User: The target is a DUF4276 family protein from Bacteroidota: MITLHVFTEEPSAKNVFEAILPRILPDNVQFRIYPHQGKQDLEKALSKTIPQISKLPGAKILITRDQDDSDCLDLKKKIDNILKGNCECEYFIRIVCRELESWFLGDLNAVSMAYPRLKPEHYQTKANFKNVDKITSPNQLLLKIIPEYKNRNTLPKLEASERIAPYLDLEINNSTSFIHTLEAIKKLTQINQ

The starting minibinder is: MSARDLTREQQLARLLRDRRYRRLFRLAQRAMATVNGATAYEDARDFVVDQAARSDDGRRILQ

The predicted pose of the binder on its target:
Amino acid sequence: MITLHVFTEEPSAKNVFEAILPRILPDNVQFRIYPHQGKQDLEKALSKTIPQISKLPGAKILITRDQDDSDCLDLKKKIDNILKGNCECEYFIRIVCRELESWFLGDLNAVSMAYPRLKPEHYQTKANFKNVDKITSPNQLLLKIIPEYKNRNTLPKLEASERIAPYLDLEINNSTSFIHTLEAIKKLTQINQ
Amino acid sequence: MSARDLTREQQLARLLRDRRYRRLFRLAQRAMATVNGATAYEDARDFVVDQAARSDDGRRILQ
């Protein structure tokens, strides 16, 4: 039996995986999500926790880490070098470009299901919404376009992720990093194989 | 009393009569201790119980 272990940089990413994994995975695949308190906390887990989790029967591991200001290939290589000596099971590393909220900007229809005053047609044809992984501060853009948050200075990330994630389309999303993350999950759990 | 009426602790106690689940629980405890030592027991219990609920052998023990 396969068990998928997902390591995420922050708690809002846990809300996304909690919502989407039951919609992807067969009933006989167990999953667990391990949120962290930022990139340094996640990186400590790669050498401390992964060796023990990877020994569990049927373990498969997905590491997700926000790109932020880093080079994606350098970051992926850094993480892979840590895991080579520490991980006994199959794993994939997925870099989230530039941060989690790009996944929501990639599906404005899902955002509008959670926040009905947002009209996706006002934004979907704009050039920057066709390549959302290039947007520098996706959390600030998401805050700006959601009318229900007009009086806020910061995005309530936990609330937003909890409300939007159940509506995410698992086939159509303008975030390449989201689609690649779903592909990694399917490969690790041998769906369609 | 059916498996649906058991607490997770009672479910674990039934599973731990089986050598395979005793080994799984020890491995899970070691792994979960590296995640959060304060909740390692409960995390390992929940992991083992949830895994058993997804297998034929585990469901049979929990009846």
């Amino acid at each position: 039996m396969i068990t998928l272990h997902v390591f995420t940089e922050e708690p809002s990413a846990k809300n996304v995986f909690e919502a989407i994994l039951p919609r992807i995975l067969p009933d006989n695949v167990q999953f667990r999500i391990y949120p962290h308190q930022g990139k340094q906390d996640l990186e400590k887990a790669l050498s401390k926790t992964i060796p023990q989790i990877s020994k569990l029967p049927g373990a498969k591991i997905l590491i997700t880490r926000d790109q932020d200001d880093s080079d994606c290939l350098d970051l992926k290589k850094k993480i892979d070098n840590i895991l080579k000596g520490n991980c006994e099971c199959e794993y994939f590393i997925r870099i989230v470009c530039r941060e989690l909220e790009s996944w929501f900007l990639g599906d404005l229809n899902a955002v509008s299901m959670a926040y009905p005053r947002l009209k996706p047609e006002h934004y979907q044809t704009k050039a920057n919404f066709k390549n959302v992984d290039k947007i520098t501060s996706p959390n600030q853009l998401l805050l700006k376009i959601i009318p229900e948050y007009k009086n806020r200075n910061t995005l309530p990330k936990l609330e937003a992720s909890e409300r939007i994630a159940p509506y995410l389309d698992l086939e159509i999303n303008n975030s390449t990093s989201f689609i690649h993350t779903l592909e990694a999950i399917k490969k690790l759990t041998q769906i369609n194989q | 009393m059916s498996a649906r009426d058991l607490t997770r602790e009672q479910q674990l106690a039934r599973l731990l009569r089986d050598r395979r689940y005793r080994r799984l629980f020890r491995l899970a405890q070691r792994a979960m201790a590296t995640v959060n030592g304060a909740t390692a027991y409960e995390d390992a219990r929940d992991f083992v119980v949830d895994q058993a609920a997804r297998s034929d052998d585990g469901r049979r023990i929990l009846q």

How does it sit?

Model: Structures and binding outcomes here are all computed, not measured. On the binder's second helix, L24 meets target P57, A31 and T34 lie against the target helix around T49 and Q52, and M32 and V35 reach target strand residues R32 and Y34. On its third helix, F47 rests on the target's strands, while Q51 and R54 lie by target M1.

User: F47 touches target T3, H5, Q30 and L56. Is the F47V candidate worse at binding?

Model: Yes, it is predicted to be far worse. Valine reaches only target R32, and the backbone hydrogen bond to Q30 disappears. It is probably too short to span this patch.

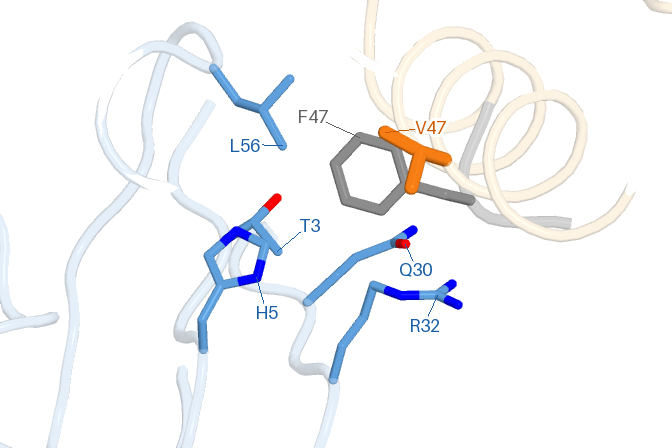
F47V beside target T3, H5, Q30, R32 and L56, with the old side chain gray, the new one orange and target residues blue. These views use one predicted model apiece and draw its polar contacts as dashes; the text follows the consensus of the predictions, so the two can differ.

User: How would F47Y, at the same patch, change engagement?

Model: It strengthens predicted engagement and becomes the parent sequence. Tyrosine keeps phenylalanine's contacts and adds target R32, while binder Q51 gains a hydrogen bond to target Q30. A ring with a hydroxyl may suit this partly polar surface.

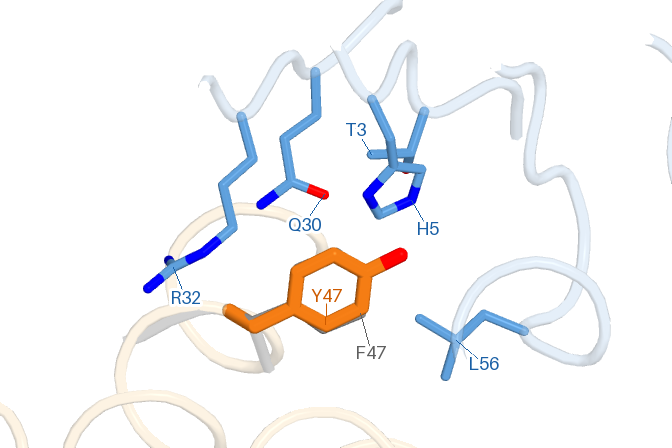
F47Y with target T3, H5, Q30, R32 and L56.

User: D43, on the third helix, grazes target R32. What would you anticipate from D43P?

Model: A decline in predicted binding. Proline still grazes R32, but binder M32 loses that residue and binder Q51 loses its hydrogen bonds to target T3 and Q30. Proline may distort the helix, outweighing a new salt bridge from binder D50 to R32.

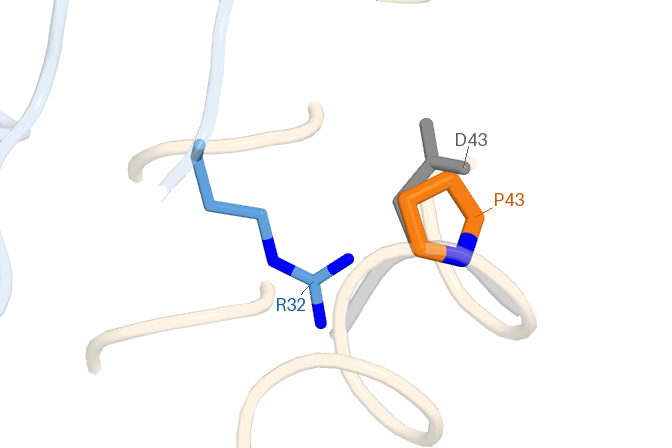
D43P with target R32.

User: L24 leans on target P57. Does L24V bind worse?

Model: No, it is predicted to be about equivalent, and the parent sequence stays. Valine still meets P57, so a smaller hydrophobic group seems sufficient.

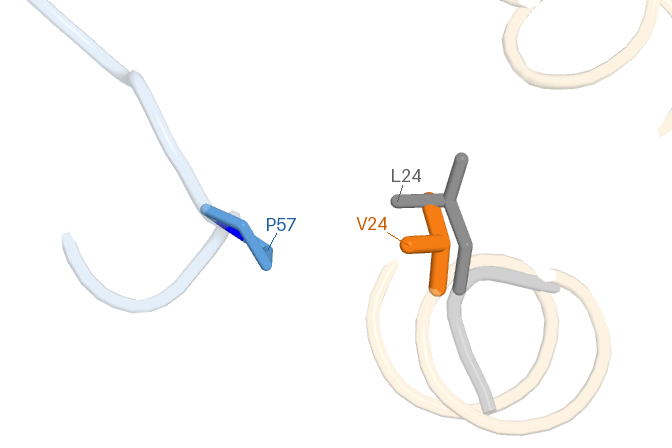
L24V with target P57.

User: L27, on the second helix, also touches target P57. How would L27K affect engagement?

Model: It weakens it in the model. Lysine hydrogen-bonds to the backbone of target K55 but leaves P57, and binder Y47 loses target H5. The polar bond probably cannot replace the nonpolar contact.

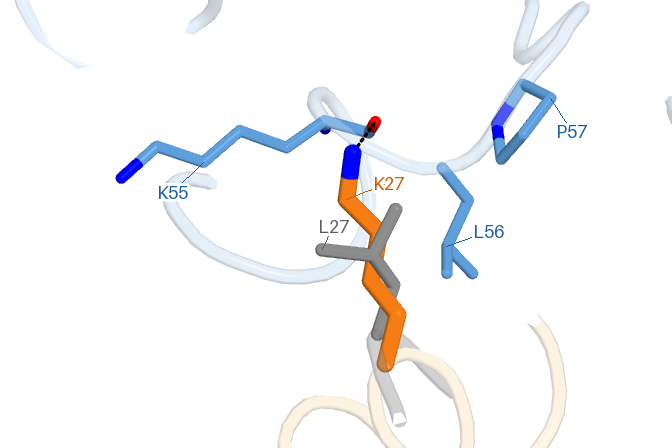
L27K with target K55, L56 and P57.

User: D50, on the third helix, brushes target Q30. What would you expect from D50F?

Model: A large predicted decline. The ring contacts target M1, N28, V29 and Q30, but binder Y47 loses target T3 and H5. The bulk seems to shift the binder from its seat.

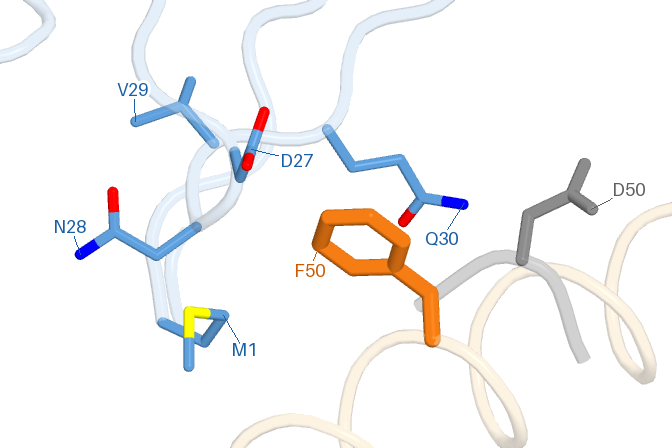
D50F with target M1, D27, N28, V29 and Q30.

User: T34 touches target K48, T49 and Q52, hydrogen-bonding to T49 through side chain and backbone. Is T34N worse?

Model: Yes, far worse by prediction. Asparagine stays against K48 and T49 but loses Q52 and the hydrogen bonds. Threonine's short reach probably places its hydroxyl just where T49 can use it.

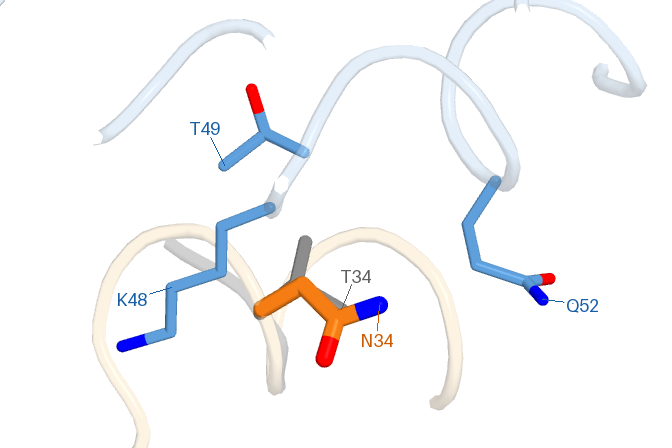
T34N with target K48, T49 and Q52.

User: Back at D43, with its faint contact to target R32, how would D43W change engagement?

Model: It greatly weakens predicted engagement. Tryptophan reaches target H5, R32, Y34 and L56, while binder Y47 loses H5 and Q30. The new ring may compete for the surface Y47 occupies.

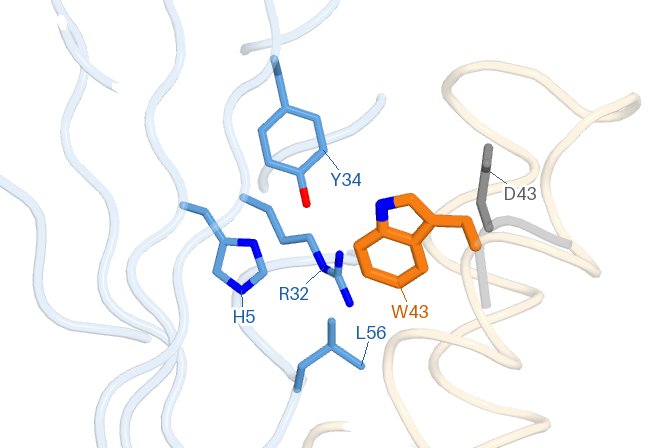
D43W with target H5, R32, Y34 and L56.

User: Y47 covers target T3, H5, Q30, R32 and L56. What do you anticipate for Y47L?

Model: A steep drop in predicted binding. Leucine retains only R32 and the backbone bond to Q30. Hydrophobicity alone seems insufficient without a broad, flat ring.

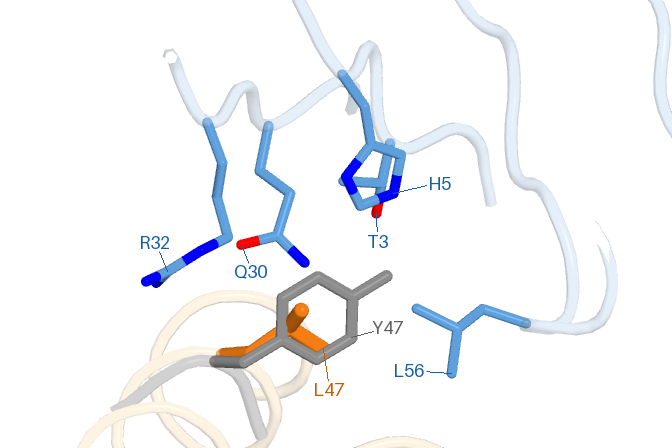
Y47L with target T3, H5, Q30, R32 and L56.

User: D57, on the fourth helix, has no lasting target contact. Is D57A worse?

Model: No, the prediction is about the same, and the edit is not kept. Alanine makes no steady contact either, consistent with a position outside the interface.

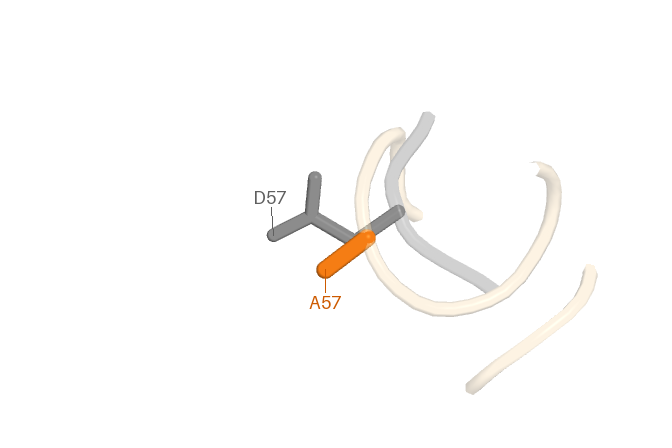
D57A, with no target residue near enough to draw.

User: How would D43Y, replacing the aspartate that skims target R32, alter engagement?

Model: It weakens modelled engagement greatly. Tyrosine finds no stable contact, binder M32 loses target R32, and binder Y47 loses target H5. Proline, tryptophan and tyrosine all remove a negative charge near R32 and disturb M32, so aspartate may matter more than its light contact suggests.

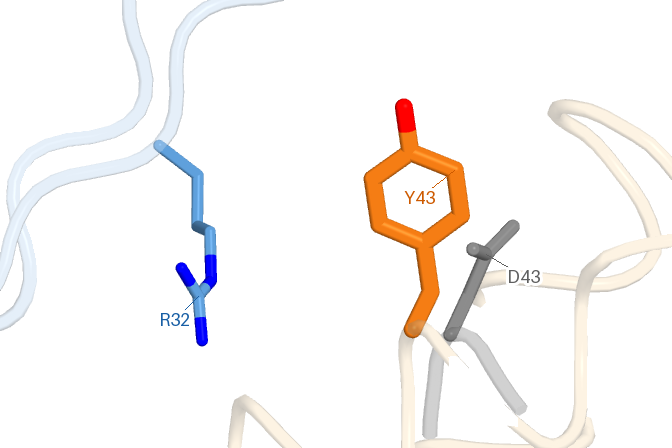
D43Y with target R32.

User: What would you expect from Y47T, where the ring spans target T3, H5 and their neighbors?

Model: A large predicted decline. The model cannot place this candidate reliably, so its contacts are unknown. A hydroxyl without the ring is apparently not enough.

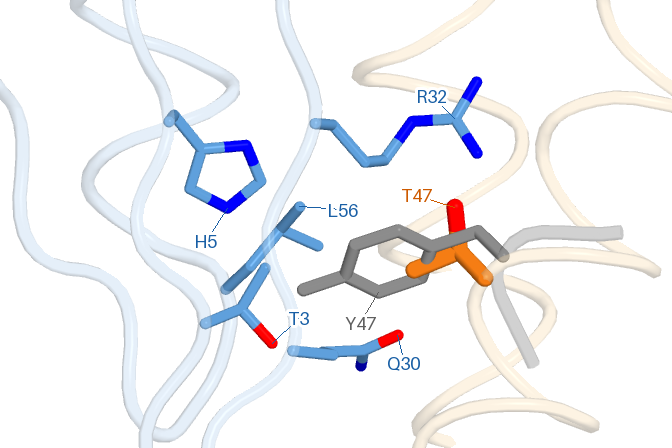
Y47T with target T3, H5, Q30, R32 and L56.

User: Binder M32 lies against target R32. Is M32D worse?

Model: Yes, it is predicted to be much worse, with no dependable binding arrangement. Aspartate could in principle pair with arginine, but methionine's long nonpolar chain may be what fits here.

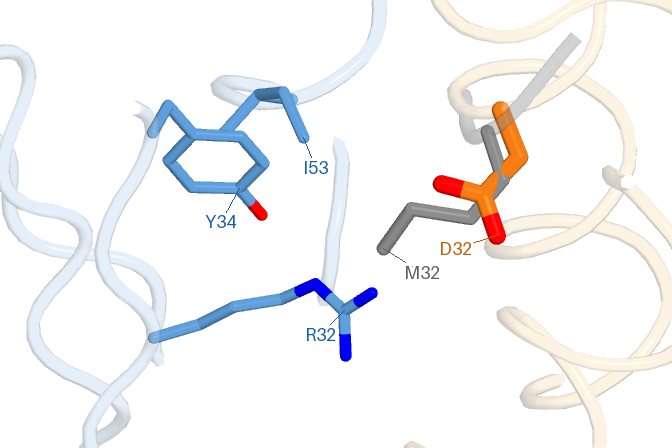
M32D laid onto the parent sequence's pose, with target R32, Y34 and I53.

User: Q51 touches target M1 and hydrogen-bonds to target T3 and Q30. How would Q51Y change engagement?

Model: It strengthens predicted engagement, and this candidate becomes the parent sequence. Tyrosine keeps M1 but gives up the hydrogen bonds, and binder T34 loses target Q52. The contacts do not explain the gain, though a ring may cover methionine better.

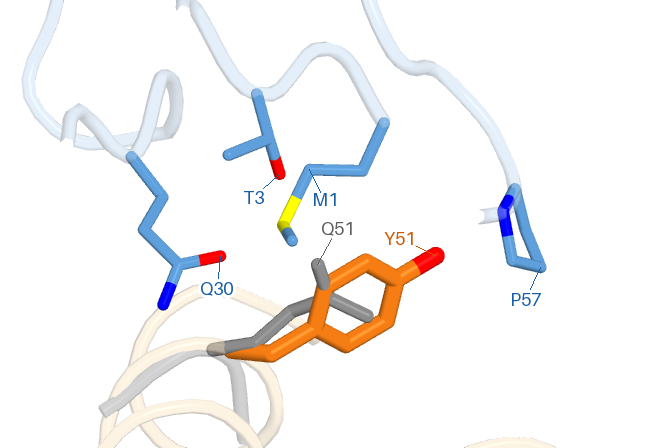
Q51Y with target M1, T3, Q30 and P57.

User: R54 now rests against target N28 and Q30. What do you anticipate from R54Y?

Model: A decline in predicted binding. Tyrosine keeps only Q30, and binder Y47 loses its hold on that residue, including the backbone bond. The ring may nudge the helix out of position.

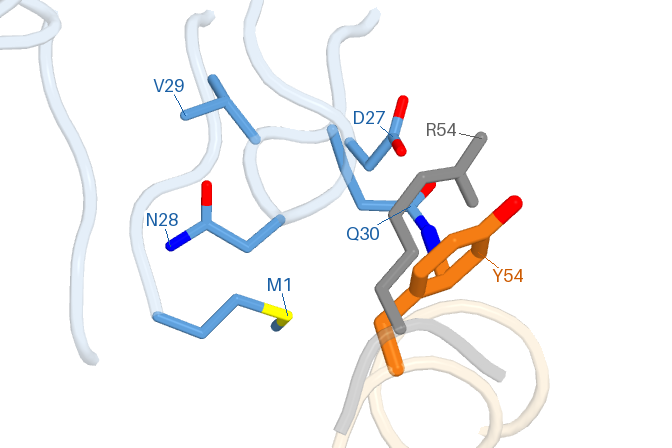
R54Y with target M1, D27, N28, V29 and Q30.

User: Is R54M, replacing that same arginine by target N28 and Q30, worse than the parent sequence?

Model: Yes, the model finds it worse. Methionine touches target M1, N28, V29 and Q30, yet binder Y47 again loses Q30. Since a flexible chain also has this effect, arginine's charged, polar tip may help position the helix.

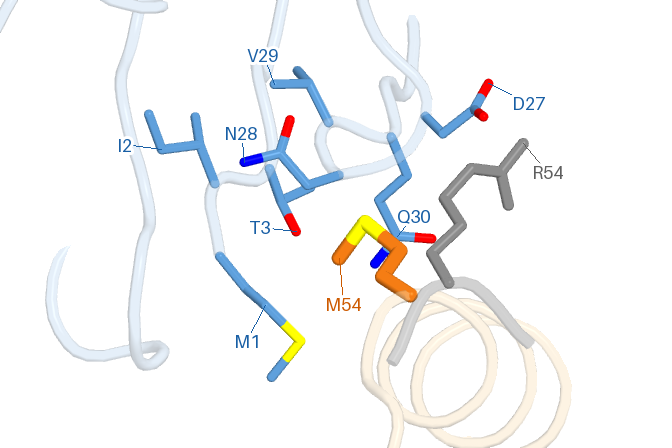
R54M with target M1, I2, T3, D27, N28, V29 and Q30.

User: Y47 now contacts target T3, H5, Q30 and L56. How would Y47A change engagement?

Model: It weakens predicted engagement sharply, leaving no trustworthy placement. A methyl group presumably leaves the patch bare, in keeping with the other nonaromatic replacements.

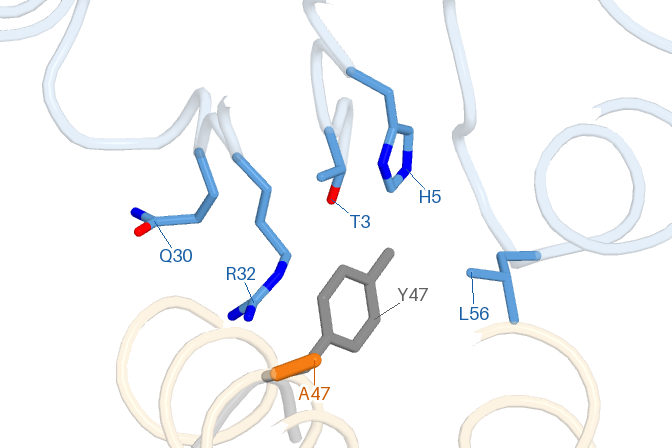
Y47A with target T3, H5, Q30, R32 and L56.

User: Which design is best overall?

Model: F47Y+Q51Y, which has a confidently modelled interface and is predicted to bind far better than the start: MSARDLTREQQLARLLRDRRYRRLFRLAQRAMATVNGATAYEDARDYVVDYAARSDDGRRILQ

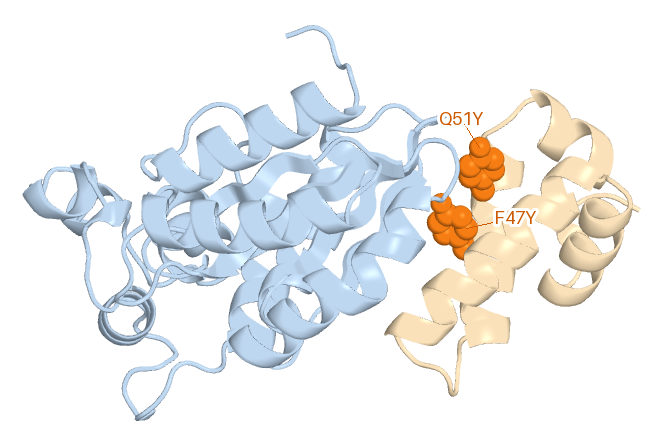
The final complex, target pale blue and binder pale orange, with the side chains changed by F47Y+Q51Y as orange spheres.

User: What does this target want from a binder?

Model: The predictions favor an aromatic ring at binder position 47, preferably tyrosine, over target T3, H5, Q30 and L56, with tyrosine at 51 against target M1. They favor keeping binder T34 for hydrogen bonds to target T49, M32 against target R32, and R54 beside target N28 and Q30. Near target P57, binder position 24 accepts leucine or valine, and 27 prefers leucine to lysine.

They disfavor small or aliphatic residues at binder position 47, aspartate at 32, proline at 43, and aromatic bulk at 43 or 50. New contacts tend not to pay off when they pull binder Y47 from its patch.